User: The target is a KTSC domain-containing protein from Bacteroidota.

Target sequence: MIQMRRKRLTNKNKIYTPGSETTISLNYSPVSEVLEVEFTGGKIYHYLHVRPEVWEDYKTEVRMGGSSGAFVNARIKPFYDPVRLE

Starting antibody Fv, numbered sequentially along each chain: VH: QVQLVQSGAEVKKPGASVKVSCKASGYGSLKEVMNWVRQAPRQGLEWMGMIQPRDGLTRYAQKFKDRVTMTRDTSTSTVYMELSSLRSEDTAVYYCARDSPVTDDQFAIVYWGQGTLVTVSS VL: DIVMTQTPLSLSVTPGQPASISCRSSESLVDPGGGTYLYWYLHKPGQPPQLLIYLVSNRFSGVPDRFSGSGSGTDFTLKISRVEAEDVGVYYCMQTATGPSTFGGGTKVEIK

Backbone model:
Amino acid sequence: MIQMRRKRLTNKNKIYTPGSETTISLNYSPVSEVLEVEFTGGKIYHYLHVRPEVWEDYKTEVRMGGSSGAFVNARIKPFYDPVRLE
Amino acid sequence: QVQLVQSGAEVKKPGASVKVSCKASGYGSLKEVMNWVRQAPRQGLEWMGMIQPRDGLTRYAQKFKDRVTMTRDTSTSTVYMELSSLRSEDTAVYYCARDSPVTDDQFAIVYWGQGTLVTVSS
Amino acid sequence: DIVMTQTPLSLSVTPGQPASISCRSSESLVDPGGGTYLYWYLHKPGQPPQLLIYLVSNRFSGVPDRFSGSGSGTDFTLKISRVEAEDVGVYYCMQTATGPSTFGGGTKVEIK
């Protein structure tokens, strides 16, 4: 079975993290439950089966001036295997 | 300053279950991942799994995933590790171990409980 | 799972002499975002393990500067420039780059 190549999410939910030394942008698809993270090295990853509540927490953390890098390292990377896009 | 206090030693028979508690005190106790690590006699450290106390999400080492359950009670700042179908090779000291920030955005296990000896003997 | 292989299994060191412990991972420990998630712990008798080095080469607060870590990719080293009596115990490397986290088998350091 040929696995379809992953594509970037549409920009509808995309947010930029210019204050972060770890991430450039975050995005999420509530329909597919995919979190997309663009890292400062230019690498883009998808994390699958990320529930909407986690995305809301992530947005809240960033909106309140919290660290995007701390969130991804504490709440995402330990629990989800990344799928690299680029 | 974080302190992790574990429940006391247990003696169990093969086939039984054990549930070890780990109560966190100090600030931030419900934010960071709690790990469980064991050490059998004359063996090395072995990571068993972890729980995110905020949402209860868990991840287990493959070796234990059919027998281990980790839970938390946010009202008491306590996490639990339950290991079922015990055998003699499960005799070990069991540690809870908490992630902490080591930089602005990076974490490491820094705080460890005192350990709980579980003895499984026929 | 990533296998962490430590060598040697034990060291017997004359006080004041250097020691070197090797850790090799079965896969690269470089994660998304570019960090290398390799840690060193010391487990002294009668105490819980303690963090020495995080992210390959960074000494944790309070760790003496005679401890240093180095390496990249799959090959890592902990060095003790001058071993002292309080350095006795079992040293473990650990990775958190890929779940599940895994420890090396340990290296026992003792004084000759």
């Amino acid at each position: 079975m040929i696995q379809m190549r992953r594509k970037r999410l549409t920009n509808k939910n995309k947010i930029y993290t210019p204050g972060s030394e770890t991430t450039i942008s975050l995005n999420y698809s509530p329909v597919s439950e995919v979190l997309e993270v663009e890292f400062t090295g230019g690498k883009i990853y998808h994390y699958l089966h990320v529930r909407p509540e986690v995305w809301e927490d992530y947005k809240t953390e960033v909106r309140m001036g919290g660290s995007s890098g701390a969130f991804v390292n504490a709440r995402i990377k330990p629990f989800y295997d990344p799928v690299r896009l680029e | 300053q974080v302190q992790l206090v574990q429940s006391g030693a247990e003696v169990k028979k093969p086939g039984a279950s054990v549930k070890v508690s780990c109560k966190a005190s100090g600030y931030g106790s419900l934010k960071e991942v709690m790990n469980w690590v064991r050490q059998a006699p004359r063996q090395g450290l072995e990571w068993m799994g972890m729980i995110q106390p905020r949402d209860g999400l868990t991840r287990y080492a493959q070796k234990f995933k059919d027998r281990v359950t980790m839970t938390r009670d946010t009202s008491t700042s306590t996490v639990y590790m339950e290991l079922s179908s015990l055998r003699s090779e499960d005799t070990a000291v069991y540690y809870c171990a908490r992630d902490s920030p080591v930089t602005d955005d990076q974490f490491a296990i820094v705080y460890w409980g005192q350990g709980t000896l579980v003895t499984v003997s026929s | 799972d990533i296998v962490m292989t430590q060598t040697p299994l034990s060291l017997s060191v004359t006080p004041g002499q250097p020691a070197s412990i090797s850790c090799r991972s079965s896969e690269s420990l470089v994660d998304p975002g570019g960090g290398t998630y390799l840690y060193w712990y010391l487990h002294k008798p009668g105490q819980p393990p303690q963090l020495l080095i995080y992210l390959v080469s960074n000494r944790f607060s309070g760790v003496p500067d005679r401890f240093s870590g180095s390496g990249s990719g799959t090959d890592f080293t902990l060095k003790i420039s001058r071993v002292e009596a309080e350095d006795v115990g079992v040293y473990y490397c650990m990775q958190t780059a890929t779940g599940p986290s895994t420890f090396g088998g340990g290296t026992k350091v003792e004084i000759k």

Expert: All structures and binding outcomes here are computed predictions, not measurements.

User: The first design has heavy Q106G and light D31S. Heavy Gln106 grazes target Asn73, and light Asp31 forms a salt bridge with target Lys77. Is it worth synthesizing for tighter binding?

Expert: No, it is predicted to bind worse than the start. No reliable pose emerges to show which edit is responsible.

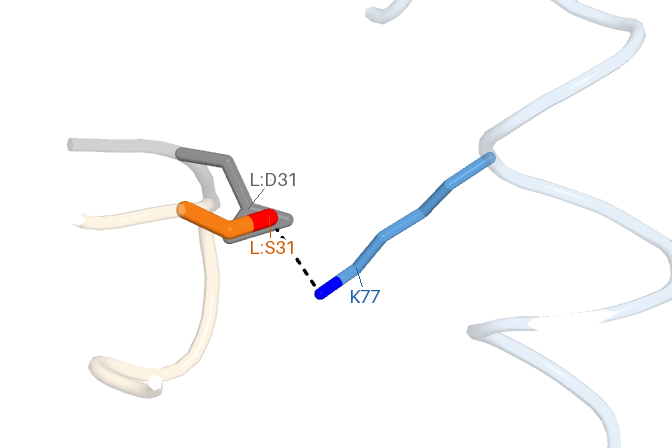
Light D31S beside target Lys77, with the old side chain gray, the new one orange and the target blue. Throughout, dashed lines are the polar contacts of just the one model drawn; the text follows the consensus of the predictions, so the two can differ.

User: Heavy Asp105 hydrogen-bonds to target Thr22, makes a backbone hydrogen bond to Asn73, and touches Gly69 and Ala70. Should heavy D105E bind worse than the start?

Expert: No, it is predicted to bind better and becomes the running best. Glutamate keeps those contacts and adds a hydrogen bond to target Ser67, probably through its longer reach.

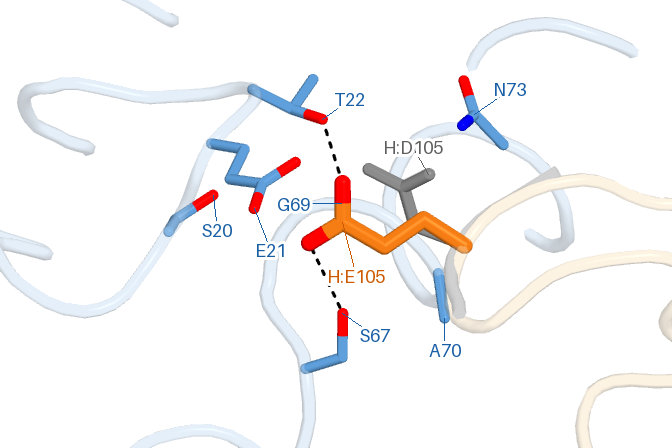
Heavy D105E near target Thr22, Ser67 and Asn73.

User: Heavy E105I and light D31N replace that glutamate and the partner of target Lys77. Is the pair expected to enhance or reduce affinity?

Expert: It is expected to do neither, so the running best stays. The pose changes: heavy Ile105 has no stable contact, and light Asn31 meets target Pro18. The tie therefore says little about the original site.

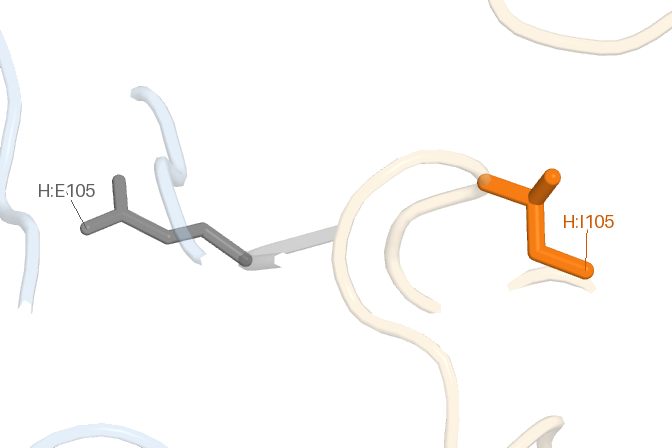
Heavy E105I, with the old binder laid onto the new pose.

User: Heavy Val33 and Arg59 both touch target Phe79, and the arginine also bonds to target Asp81 and the Pro78 backbone. How is binding affected by heavy V33M with heavy R59Y?

Expert: Very negatively, in the prediction, with no dependable pose. Lost arginine bonds or crowding by methionine could contribute.

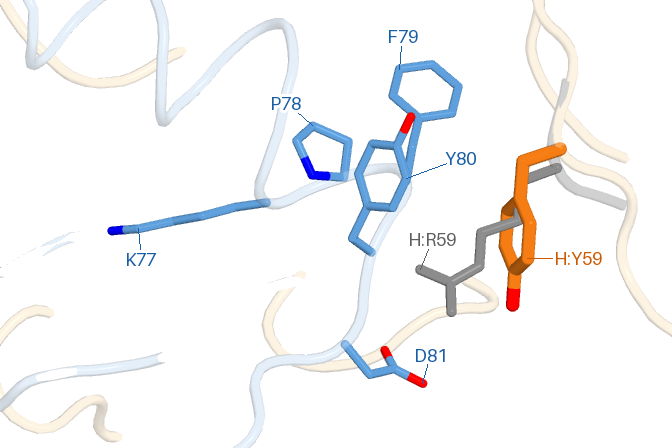
Heavy R59Y, overlaid on the earlier pose, near target Pro78, Phe79 and Asp81.

User: Heavy Leu57 lies against target Tyr80 and, like heavy Val33, against target Phe79. Good or bad for binding: heavy V33L with heavy L57P?

Expert: Predicted to be very bad. The pose is uncertain, but proline may distort the loop, or the larger leucine may fit poorly.

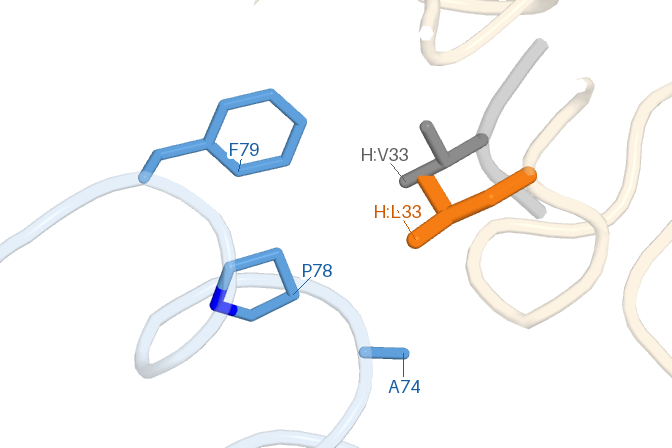
Heavy V33L near target Ala74, Pro78 and Phe79.

User: Is the binder improved by heavy R59L and heavy E105H, which replace the partners of target Asp81 and Ser67?

Expert: It appears not; predicted binding worsens sharply, with no trustworthy pose. Both edits remove charged, hydrogen-bonding groups, so either could be costly.

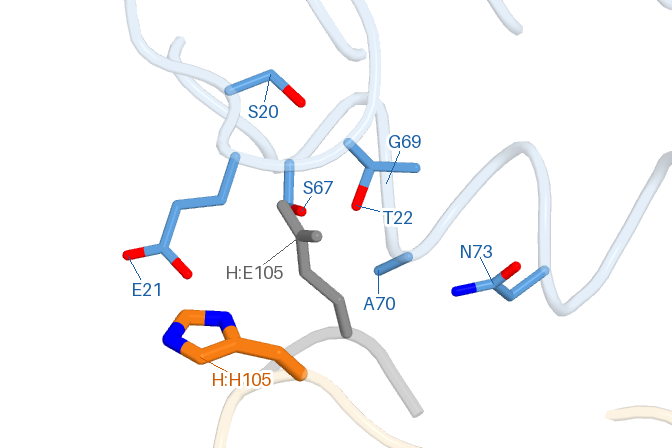
Heavy E105H, overlaid on the earlier pose, near target Thr22, Ser67 and Asn73.

User: Heavy Val33 touches target Phe79, while heavy Arg54 pairs with target Asp57 but rests against the like-charged target Arg75. Is heavy V33N with heavy R54Y worth synthesizing?

Expert: Yes, likely: predicted binding is far better, making this the running best. Heavy Asn33 still touches target Phe79 and adds a hydrogen bond to the target's Ala74 backbone. Heavy Tyr54 gives up the salt bridge but lies against target Arg75 without repulsion. Either change may drive the gain.

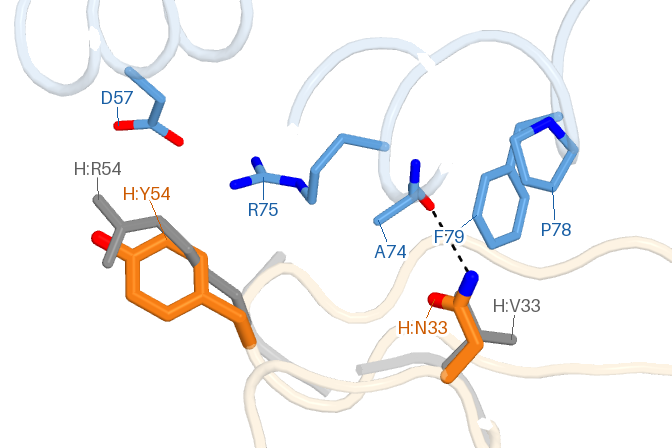
Heavy V33N and R54Y near target Ala74, Arg75 and Phe79.

User: Heavy R59F alone replaces the arginine contacting target Pro78, Phe79 and Asp81. Should it bind worse than the running best?

Expert: Yes, it is predicted to be far worse, without a reliable pose. Phenylalanine can supply neither the salt bridge nor the hydrogen bond, suggesting that packing is not enough here.

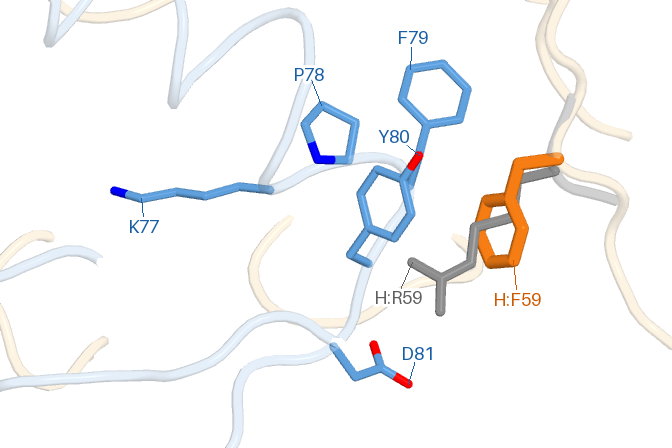
Heavy R59F, overlaid on the earlier pose, near target Pro78, Phe79 and Asp81.

User: Heavy Asp55 pairs with target Arg75, and heavy Leu57 covers target Phe79 and Tyr80. Is heavy D55E with heavy L57D expected to enhance or reduce affinity?

Expert: It is expected to reduce it. Heavy Glu55 keeps the salt bridge but approaches the like-charged target Asp57. The binder's new aspartate pairs with target Arg51 and Arg75 but leaves Tyr80, and heavy Tyr54 loses its packing. Repulsion and lost packing may outweigh the added bridges.

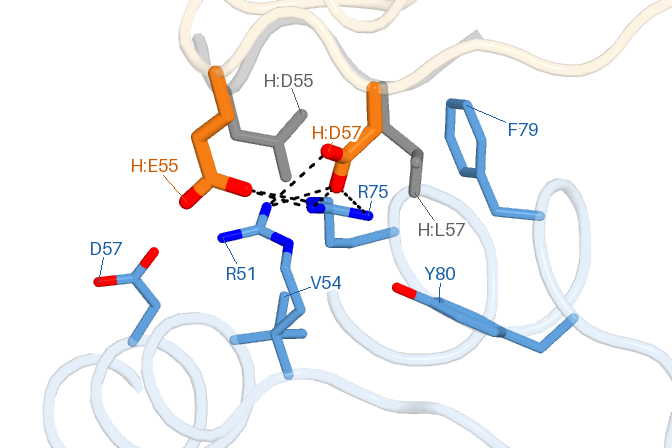
Heavy L57D and D55E near target Arg51, Asp57, Arg75 and Phe79.

User: How is binding affected by light D31R, at the aspartate paired with target Lys77?

Expert: Very negatively, as modelled. No pose is convincing, but the edit plausibly turns attraction to the lysine into repulsion.

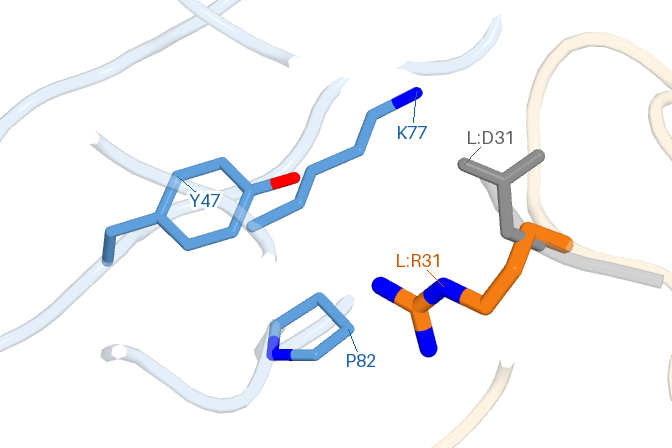
Light D31R, overlaid on the earlier pose, near target Tyr47, Lys77 and Pro82.

User: Heavy Phe107 rests on target Ala70, Asn73 and Ala74, and heavy Leu57 on target Phe79 and Tyr80. Good or bad: heavy L57G with heavy F107L?

Expert: Very bad for predicted binding. Heavy Gly57 only brushes target Arg51 and Phe79, and heavy Leu107 retains just target Ala74. Both hydrophobic contacts shrink, which probably outweighs a new salt bridge between heavy Asp55 and target Arg51.

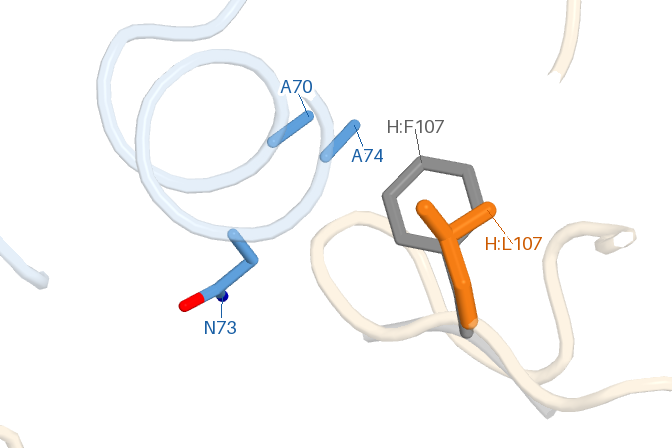
Heavy F107L near target Ala70, Asn73 and Ala74.

User: Heavy Gln52 touches target Arg75 and Phe79, and heavy Glu105 bonds to target Thr22 and Ser67. Is the binder improved by heavy Q52I with heavy E105S?

Expert: It appears not; computed binding is far worse and the pose unresolved. Serine may be too short for those bonds, and branched isoleucine may fit badly.

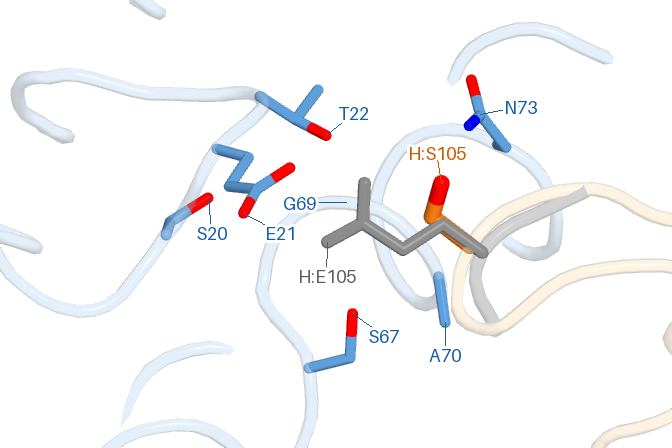
Heavy E105S near target Thr22, Ser67 and Asn73.

User: Heavy N33M and heavy E105Y replace the side chains that hydrogen-bond to target Ala74, Thr22 and Ser67. Is this design worth synthesizing?

Expert: No, it is predicted to bind far worse, with no credible pose. Bulkier side chains may disrupt the polar contacts at either site.

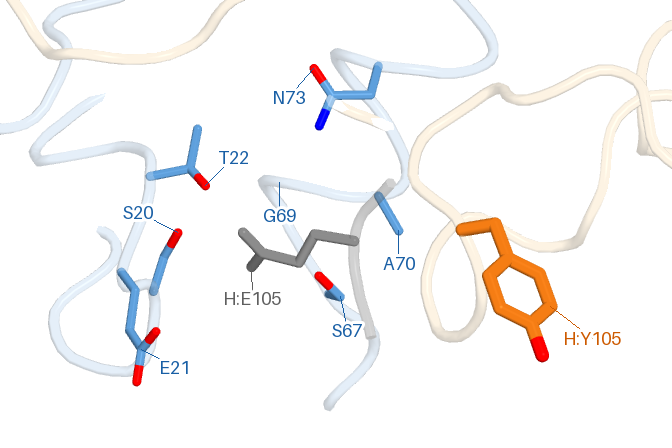
Heavy E105Y, overlaid on the earlier pose, near target Thr22, Ser67 and Asn73.

User: Should heavy R59Y alone, replacing the arginine bonded to target Pro78 and Asp81, bind worse than the running best?

Expert: Yes, far worse by prediction, and its placement is uncertain. Tyrosine's hydroxyl apparently cannot stand in for the charged group.

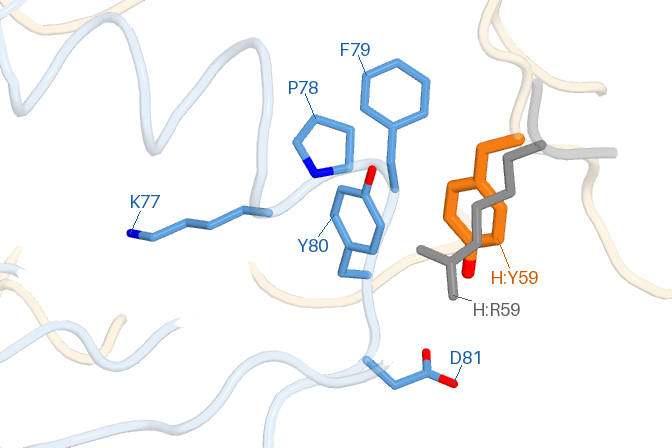
Heavy R59Y near target Pro78, Phe79 and Asp81.

User: Heavy L57I changes the leucine on target Phe79 and Tyr80, and light D31S the aspartate on target Lys77. Is the pair expected to enhance or reduce affinity?

Expert: It is expected to reduce it greatly. Without a dependable pose, altered branching and the lost salt bridge both remain possible causes.

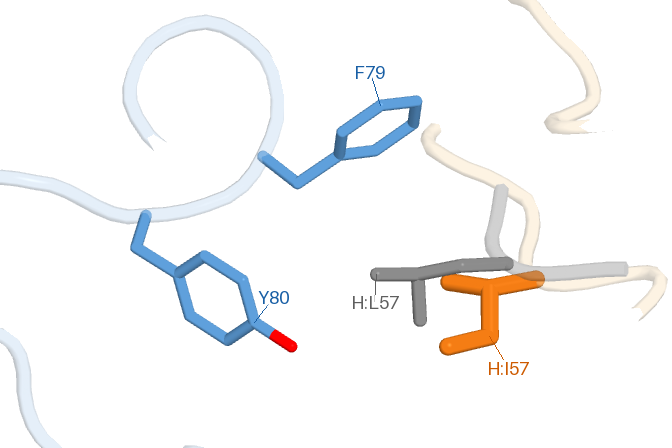
Heavy L57I, overlaid on the earlier pose, near target Phe79 and Tyr80.

User: Heavy Asp104 only skims target Ser67 and Ala70, while light Asp31 pairs with target Lys77. How is binding affected by heavy D104R with light D31S?

Expert: Positively, in the prediction, so this becomes the running best. Heavy Arg104 forms a salt bridge with target Glu21, and light Ser31 hydrogen-bonds to target Lys77. Light Pro32 gains packing and a backbone hydrogen bond with that lysine, and heavy Gln106 bonds to target Asn73, though heavy Tyr54 leaves target Arg75. The new bridge may help, but neither edit is tested alone.

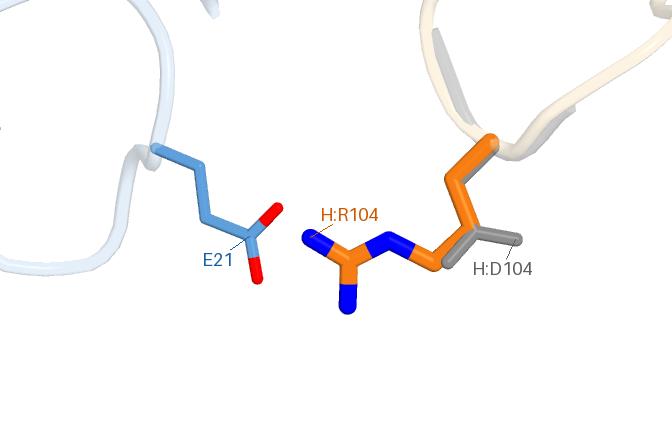
Heavy D104R beside target Glu21.

User: Which design is best overall?

Expert: The one carrying heavy V33N, R54Y, D104R and D105E with light D31S. It is predicted to bind far better than the start, with a confidently modelled interface.

Its sequence: VH: QVQLVQSGAEVKKPGASVKVSCKASGYGSLKENMNWVRQAPRQGLEWMGMIQPYDGLTRYAQKFKDRVTMTRDTSTSTVYMELSSLRSEDTAVYYCARDSPVTREQFAIVYWGQGTLVTVSS VL: DIVMTQTPLSLSVTPGQPASISCRSSESLVSPGGGTYLYWYLHKPGQPPQLLIYLVSNRFSGVPDRFSGSGSGTDFTLKISRVEAEDVGVYYCMQTATGPSTFGGGTKVEIK

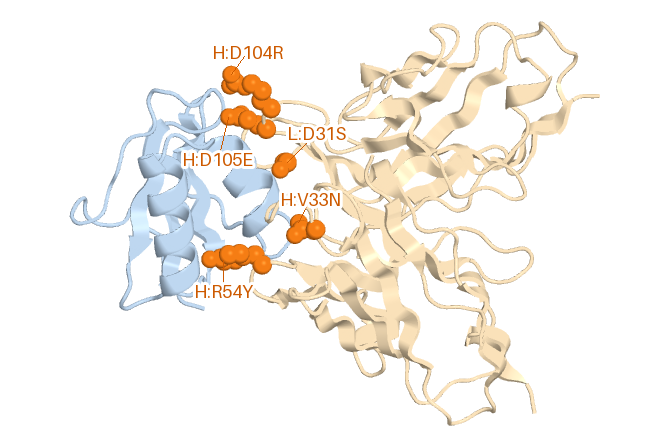
The final complex, with the target pale blue, the binder pale orange and side chains differing from the start as orange spheres.

User: What does this target want from a binder?

Expert: The predictions favor surrounding target Phe79 with heavy Asn33, Met50, Gln52, Leu57 and Arg59. The case for arginine is clearest, since aromatic replacements alone fare far worse. Heavy Phe107 supplies a broad hydrophobic face against target Ala70 and Ala74.

Around that core, they favor matched polar partners: heavy Asp55 for target Arg75, heavy Arg104 for target Glu21, and the longer acid, heavy Glu105, for target Thr22 and Ser67. A neutral residue at heavy 54 may help. Target Lys77 accepts aspartate at light 31, or serine when heavy Arg104 accompanies it.

They disfavor replacing heavy Arg59 or putting positive charge at light 31. Paired edits also caution, less conclusively, against bulk at heavy 33, rings at heavy 105, replacing heavy Leu57 and shrinking heavy Phe107.